# Mutating a nanobody against a RelE/ParE family toxin

The target is a type II toxin-antitoxin system RelE/ParE family toxin from Pseudorhizobium: MAPRPILFSRLARHDLMNIWEWVATTSGDARASLVLSAIERGIFRLKDYPYLGPAKPEIAADARMLVVQRWLVLYTASDADIRIVRVVDGALDQDIIEWTTDFP

The starting nanobody, numbered sequentially along its chain: QVQLVESGGGLVQPGGRLRLSCAASGFTSSLLLIQWYRQSPGTERELVAAIWTYSGVTDYGDSVKGRFTISRDNAKTTVYLEMNSLKPEDTATYYCSAEDFAGDYWGRGTQVTVSS

Here is the predicted structure of the unmutated complex.
């Protein structure tokens, strides 16, 4: 079977860039790369376990949330794909998270 | 200017080997994900292999698992697809695709033909 694609929203890509830059500025490039590596490994698990993150209908009807260290990976899963909508700091108020359908 | 250039395609006999290269240039941010796709005439484009930039995790389509290997060079500027035990069914145009923090990019493709 072909692998299930993992797609990133425009906002999720900006989230990842901002995480890298913030960690690199505060703790150096090597630490930033380790953080991104951890997020990637968490996201990769969703290929085999698409429902690993519990449902979060209060954010959006089909939203799910996977916790990777301090980061929250907000996503949707279907037979067709895994869609990474946001990657946010766990300290962020979840009620203010902007949900998007803007995928490339 | 972001560019992806595939090379290494050609004509090869069944059971043969090829190595495809995808040279990436013009990126101003780190690549997130690099993939190989292929397409035969009259078919939909098929994901062949993927490599994740920061973790190095790889993934493969079922039809190529065990025969193809995706890798990156130490400079992280070139991605390879080693193709072993080639079959006529592997005949296709092979495309490199890259994802960075800003967008998706595609190469022009390189033709692989497996025929006696």
């Amino acid at each position: 079977m072909a692998p299930r694609p993992i797609l990133f929203s425009r906002l999720a890509r900006h989230d990842l860039m901002n995480i890298w830059e913030w960690v690199a500025t505060t703790s150096g490039d090597a630490r930033a790369s380790l953080v991104l590596s951890a997020i990637e490994r968490g996201i990769f698990r969703l290929k085999d376990y698409p429902y690993l993150g519990p449902a979060k209908p209060e954010i959006a009807a089909d939203a799910r949330m996977l916790v990777v260290q301090r980061w929250l990976v907000l996503y949707t899963a279907s037979d067709a794909d895994i869609r990474i909508v946001r990657v946010v700091d766990g300290a962020l108020d979840q009620d203010i998270i902007e949900w998007t359908t803007d995928f490339p | 200017q972001v560019q992806l250039v595939e090379s290494g395609g050609g004509l090869v006999q069944p059971g043969g080997r090829l190595r495809l290269s995808c040279a990436a240039s013009g990126f101003t941010s780190s690549l997130l994900l690099i993939q190989w796709y292929r397409q035969s005439p009259g078919t939909e484009r098929e994901l062949v292999a993927a490599i994740w930039t920061y973790s190095g995790v790889t993934d493969y389509g079922d039809s190529v698992k065990g025969r193809f290997t995706i890798s990156r060079d130490n400079a992280k500027t070139t991605v390879y697809l080693e193709m072993n035990s080639l079959k006529p069914e592997d005949t296709a145009t092979y495309y490199c695709s890259a994802e960075d923090f800003a967008g998706d990019y595609w190469g022009r493709g390189t033709q692989v033909t497996v025929s006696s």

All structures here are modeled, so every binding effect is a prediction rather than a measurement.

## Trial 1

True or false: would W52D/G103S outperform the starting design? False, it is predicted to bind far worse. Binder W52, in CDR2, lay against target I6, F8 and E40, while the backbone of G103, in CDR3, hydrogen-bonded to target R13. The variant finds no convincing pose. Aspartate seems ill-suited to this largely hydrophobic patch, but either mutation could be responsible. The start remains the current lead, which only an improvement replaces.

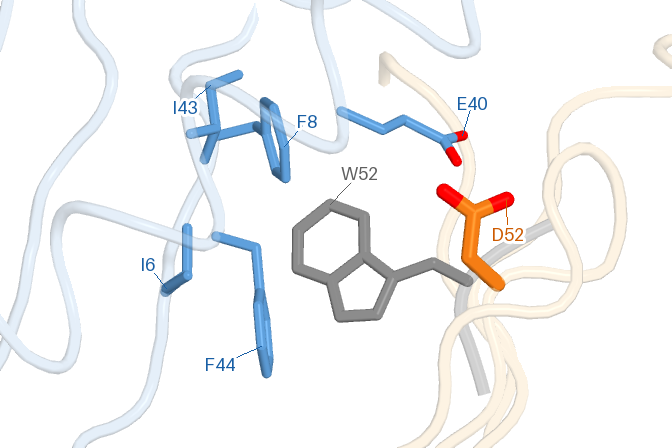
W52D laid onto the earlier pose, with the old side chain gray, the new one orange, and target I6, F8, E40, I43 and F44 blue. These views use one predicted model apiece and draw its polar contacts as dashes; a bond that most other predictions lack is treated as absent in the text.

## Trial 2

Does Y54V/E99L damage binding? It does, severely, in the prediction. Binder Y54, in CDR2, spanned target W20, S33, L36, S37 and E40, and CDR3's E99 formed a salt bridge with target R13. Ring and charge disappear together and no reliable pose remains, so we cannot apportion blame.

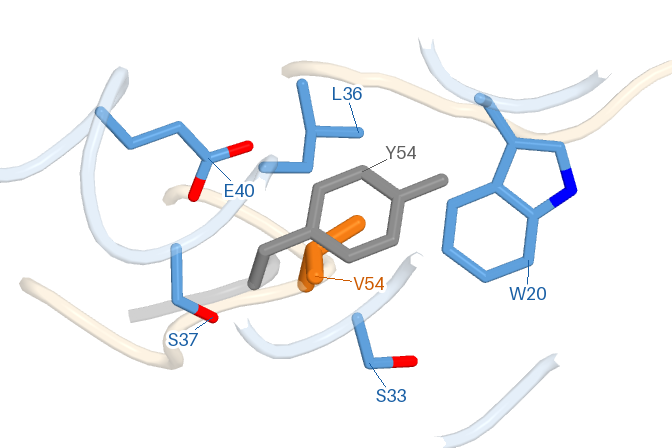
Y54V with target W20, S33, L36, S37 and E40.

## Trial 3

What does L32I do to the strength of the complex? Nothing notable is predicted. This CDR1 side chain moves from target L16 to F8, apparently trading one hydrophobic contact for a comparable one. We keep leucine.

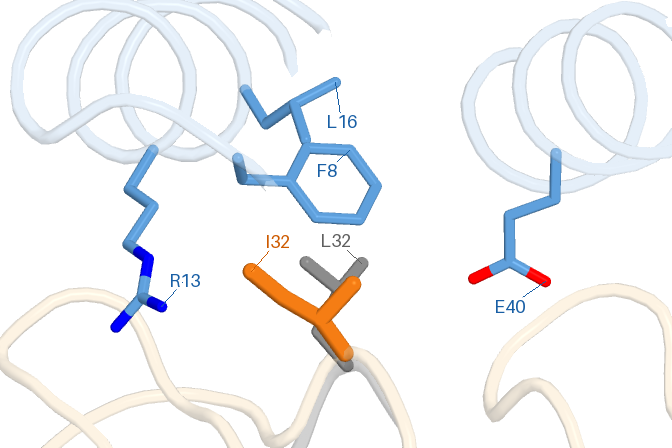
L32I with target F8, R13, L16 and E40.

## Trial 4

Would you expect T53H to destabilise the complex? No, the modeled complex is stabilised. Both threonine and histidine only graze target E40 from CDR2, so the contacts do not explain the gain. The T53H variant becomes the current lead.

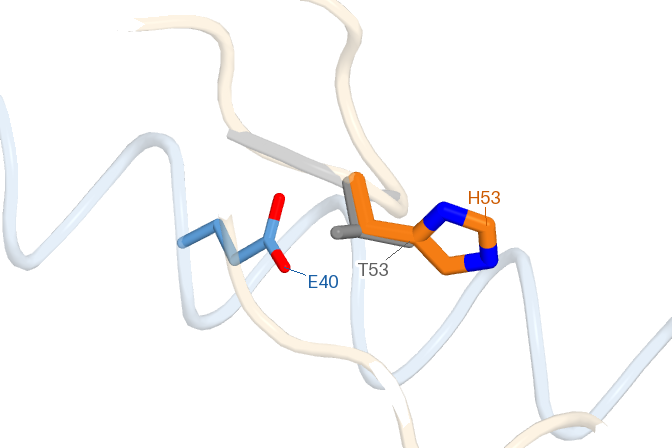
T53H beside target E40.

## Trial 5

How would binding shift with Y54M? It is predicted to weaken sharply. Methionine keeps target S33, L36, S37 and E40, including the backbone hydrogen bond to E40, but loses W20. Binder E99 also stops packing against target R13. A flexible chain seems a poor substitute for a broad ring.

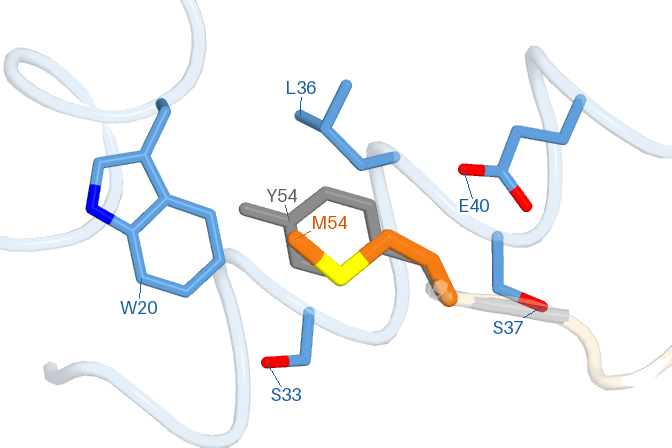
Y54M with target W20, S33, L36, S37 and E40.

## Trial 6

True or false: would W52R beat the current lead? False, its predicted binding is weaker. Arginine retains target F8 and E40 and reaches F44, but loses I6. Binder D59 leaves target F44, while binder L32 gains target R13. This patch probably suits an aromatic surface better than a charge.

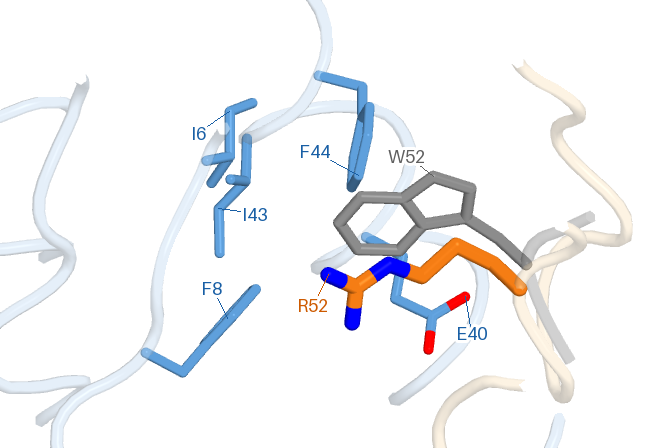
W52R with target I6, F8, E40, I43 and F44.

## Trial 7

Does D104E harm binding? It doesn't; predicted binding holds steady. The longer CDR3 acid gives up its salt bridge with target R13 and merely brushes target P104. New contacts may compensate: binder L32 meets target L16, binder F101 meets target W20, and binder D100's backbone bonds to R13. Aspartate stays.

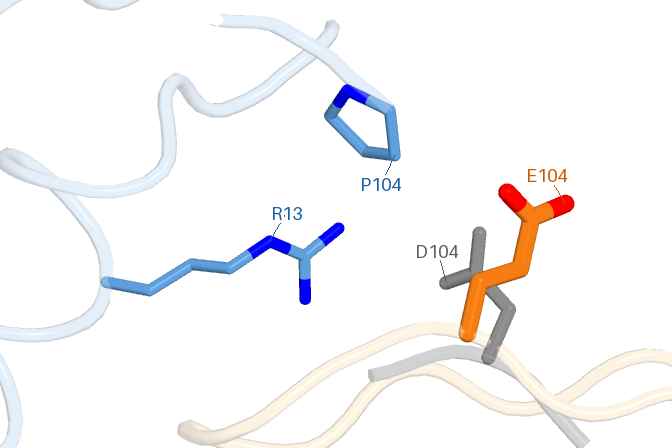
D104E with target R13 and P104.

## Trial 8

What does A102G do to the complex's strength? Very little, in the model. This CDR3 alanine hardly reached target R13, and glycine makes no lasting contact, so the methyl group seems dispensable. Although binder W52 gains target I43, the current lead stands.

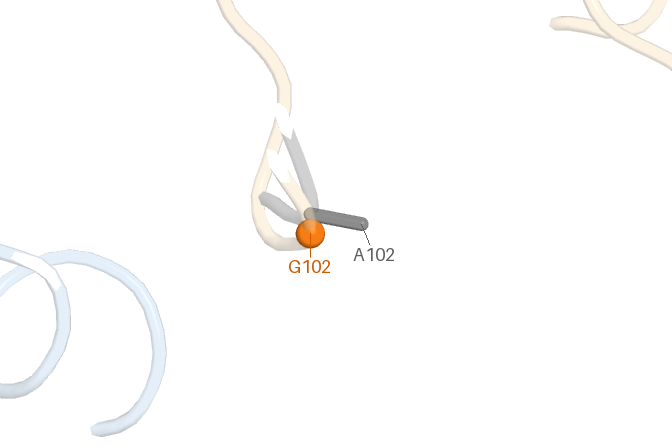
A102G, with no target residue close enough to draw.

## Trial 9

Would you expect D59V to destabilise the complex? Yes, the predicted loss is large. In CDR2, D59 rested against target F44 and K47, forming a salt bridge with the lysine. Valine touches target P3 and F44 but cannot pair with a charge, the likely reason. Binder S55 and E99 also lose packing against target S37 and R13, respectively.

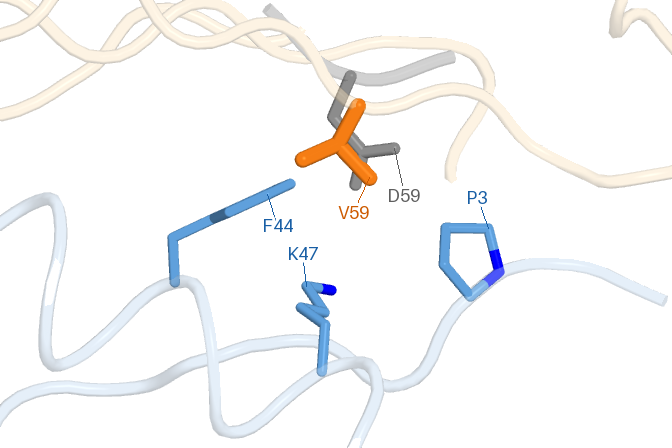
D59V with target P3, F44 and K47.

## Trial 10

How would binding respond to Y54F? It is not predicted to shift. Phenylalanine preserves all of tyrosine's contacts, including target W20, suggesting that the ring matters more than the hydroxyl. At target R13, binder G103 gains a backbone hydrogen bond while binder E99 loses packing. We keep tyrosine.

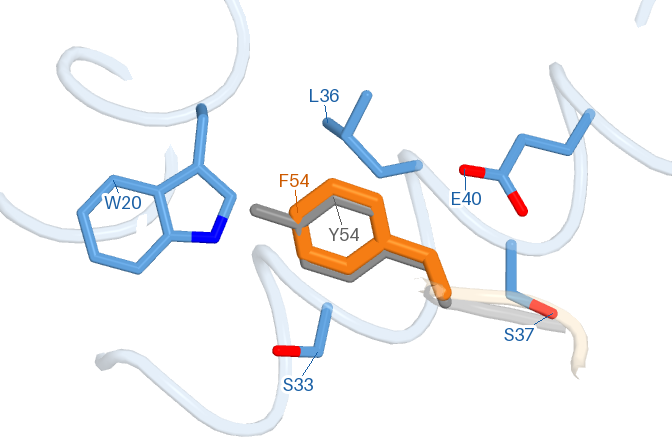
Y54F with target W20, S33, L36, S37 and E40.

## Trial 11

True or false: would Y54I outperform the current lead? False, it is predicted to fall far short. Where tyrosine linked target W20 to the helix carrying S33 through E40, isoleucine yields no dependable pose. Hydrophobicity alone appears insufficient.

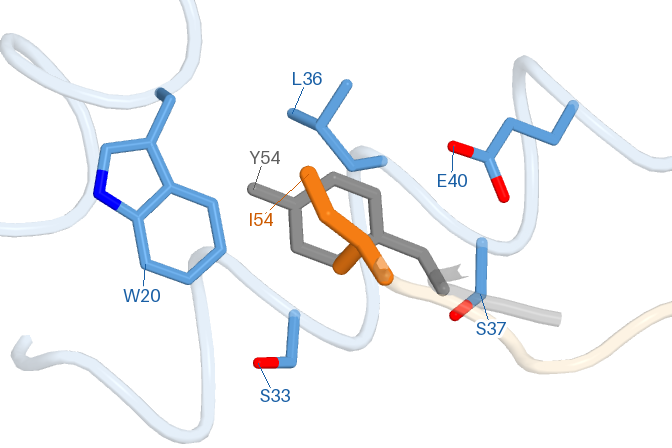
Y54I with target W20, S33, L36, S37 and E40.

## Trial 12

Does E99R damage binding? It doesn't; computed binding is essentially unchanged. The salt bridge with target R13 gives way to neighbouring positive charges. However, arginine still packs against R13 and hydrogen-bonds to target I6's backbone, while binder D100's backbone bonds to R13. The original bridge thus looks replaceable, though E99R is not adopted.

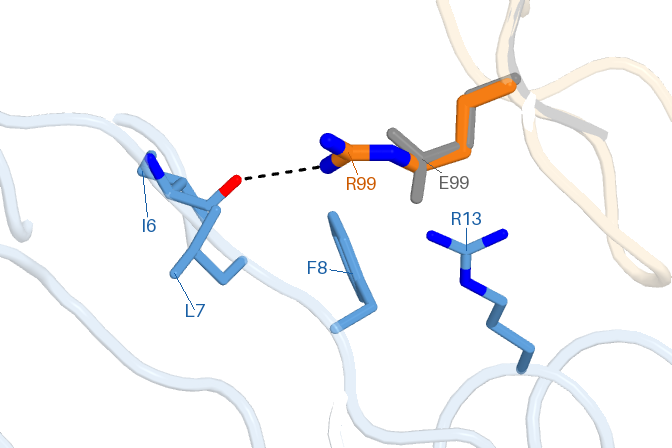
E99R with target I6, L7, F8 and R13.

## Trial 13

What does S29T do to binding strength? Nothing notable is predicted. The CDR1 serine lay against target W20, whereas threonine only skims target M17. A new backbone hydrogen bond from binder G103 to target R13 may offset that loss. Serine stays.

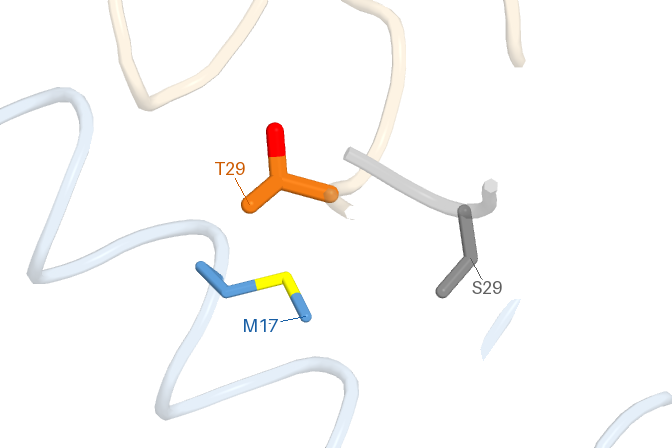
S29T near target M17, with the old binder laid onto the new pose.

## Trial 14

Would you expect Y54R to destabilise the complex? Yes, greatly, according to the model. Arginine keeps only target W20, losing the helix from S33 to E40 and the backbone hydrogen bond. Binder W52 also loses target I6, and binder S55 loses target R41. Touching W20 alone is apparently not enough.

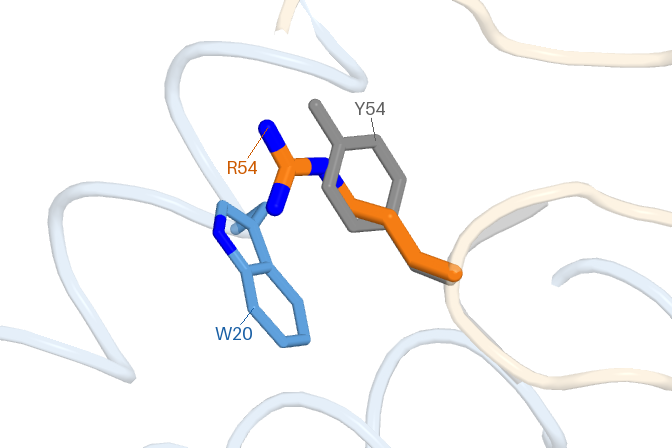
Y54R beside target W20, with the old binder laid onto the new pose.

## Trial 15

How would binding shift with V57D/E99I? It is predicted to strengthen. In CDR2, D57 keeps valine's contact with target F44 but loses R41. Binder I99 abandons the salt bridge with target R13 to lie against F8, a plausible hydrophobic match.

Binder L32, W52 and F101 gain target L16, I43 and W20, respectively, while binder S55 loses packing with target S37 and a hydrogen bond to E40. Neither mutation can be credited alone, and both join T53H in the current lead.

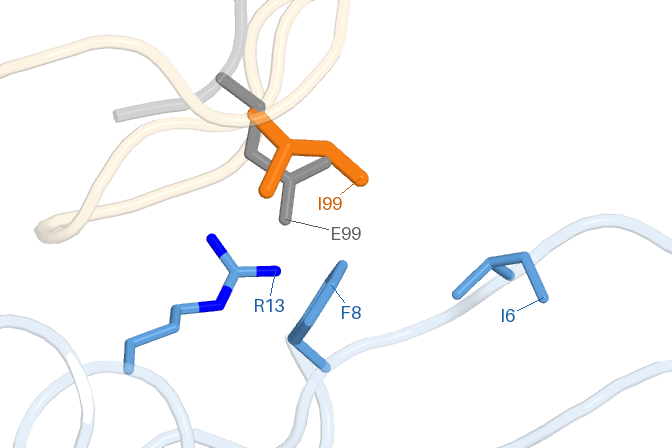
E99I with target I6, F8 and R13.

## Trial 16

True or false: would Y54L improve on the current lead? False, predicted binding is much weaker. Leucine holds target L36, S37 and E40 and keeps the backbone hydrogen bond, but misses W20 and S33. It probably lacks the ring's reach.

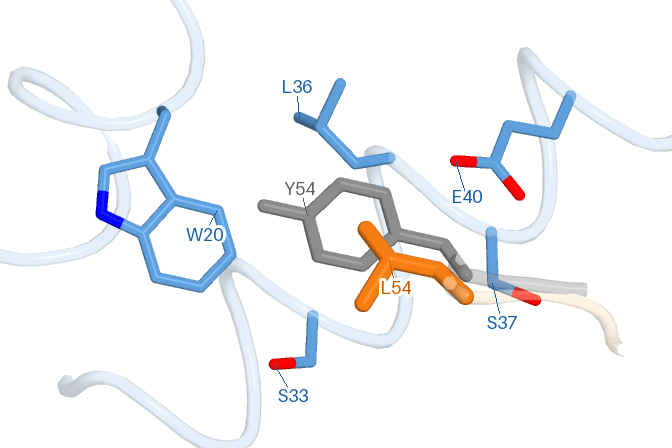
Y54L with target W20, S33, L36, S37 and E40.

## Trial 17

Does F101M hurt binding? It doesn't; predicted binding improves. This CDR3 position keeps target L16 and M17 and exchanges W20 for L36, perhaps because flexible methionine fits better between the helices. Binder S29 picks up target W20, and binder Y54 adds a backbone hydrogen bond to target S37. F101M joins the current lead.

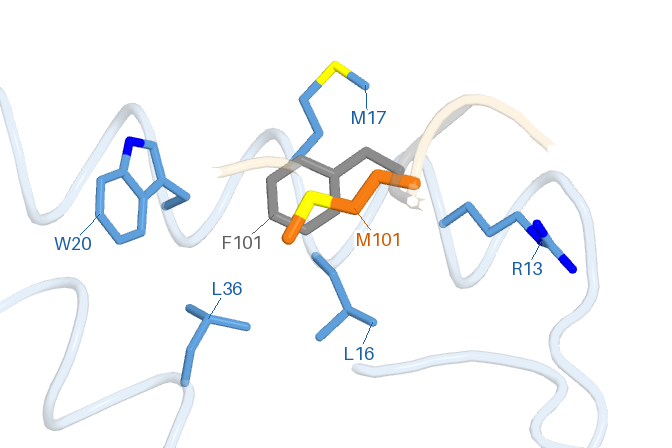
F101M with target R13, L16, M17, W20 and L36.

## Trial 18

What does Y54R do to the complex in this updated lead? It greatly weakens it in the model. Arginine now contacts target L36, S37 and E40, even forming a salt bridge with E40, but loses W20, S33 and the backbone bond to S37. Charge pairing apparently cannot replace the ring's coverage.

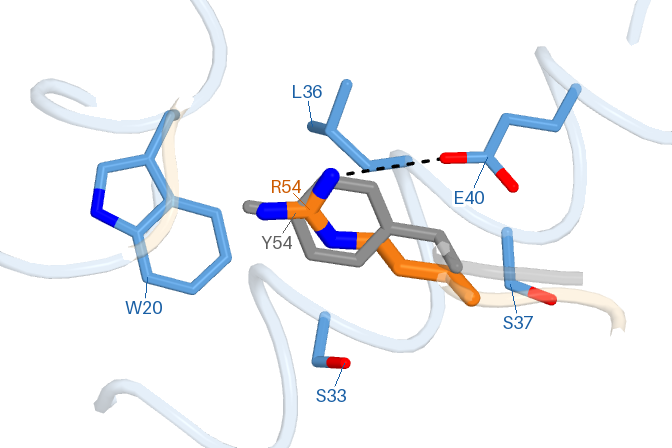
Y54R with target W20, S33, L36, S37 and E40.

## Trial 19

Would you expect T58W to destabilise the complex? No, predicted stability stays about the same. Both CDR2 side chains make only glancing contact with target F44, so the added bulk seems to go unused. Binder S55 gains packing against target E40, but threonine stays.

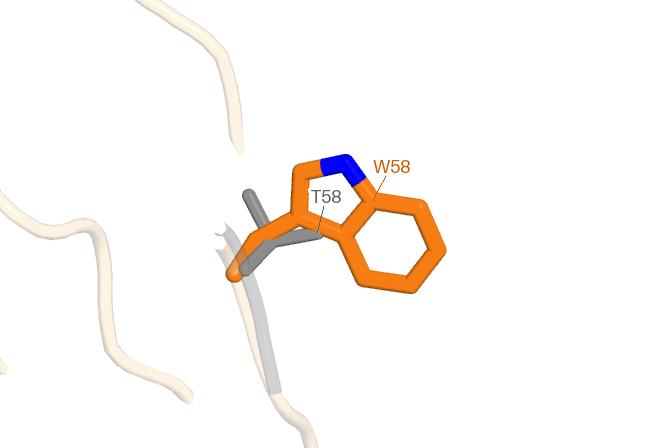
T58W, with no target residue close enough to draw.

## What this target wants

The best design carries T53H/V57D/E99I/F101M and is predicted to bind far better than the start, with a confidently modeled interface: QVQLVESGGGLVQPGGRLRLSCAASGFTSSLLLIQWYRQSPGTERELVAAIWHYSGDTDYGDSVKGRFTISRDNAKTTVYLEMNSLKPEDTATYYCSAIDMAGDYWGRGTQVTVSS

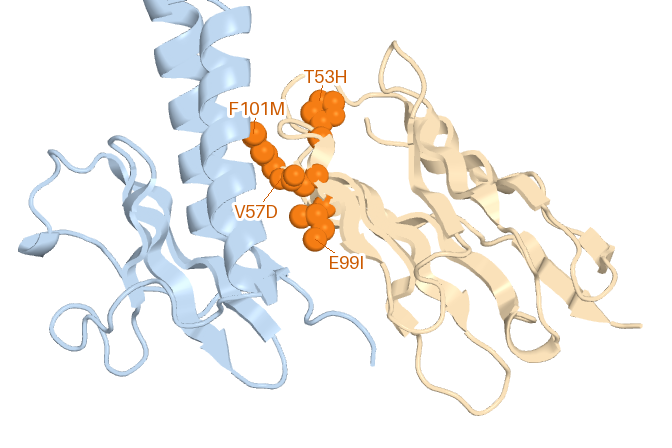
The final complex, with the target pale blue, the binder pale orange and the side chains that differ from the start as orange spheres.

In CDR2, the predictions favor an aromatic ring at binder position 54, tyrosine or phenylalanine, spanning target W20 and the helix from S33 to E40. They favor tryptophan at 52 against target I6, F8, I43 and F44, and aspartate at 59 paired with target K47. Histidine is preferred to threonine at 53, where the final backbone bonds to target E40.

In CDR3, they favor methionine at 101 against target L16, M17 and L36, and isoleucine at 99 against target F8, though the latter was tested only alongside D57. Binder D100, G103 and D104 hold target R13, but neither salt bridge to R13, from 99 or 104, appears essential on its own.

Conservative changes at binder positions 29, 32 and 102, or extra bulk at 58, bring no predicted gain. The predictions argue against aliphatic side chains or arginine at 54, a charge at 52, and giving up the acid at 59.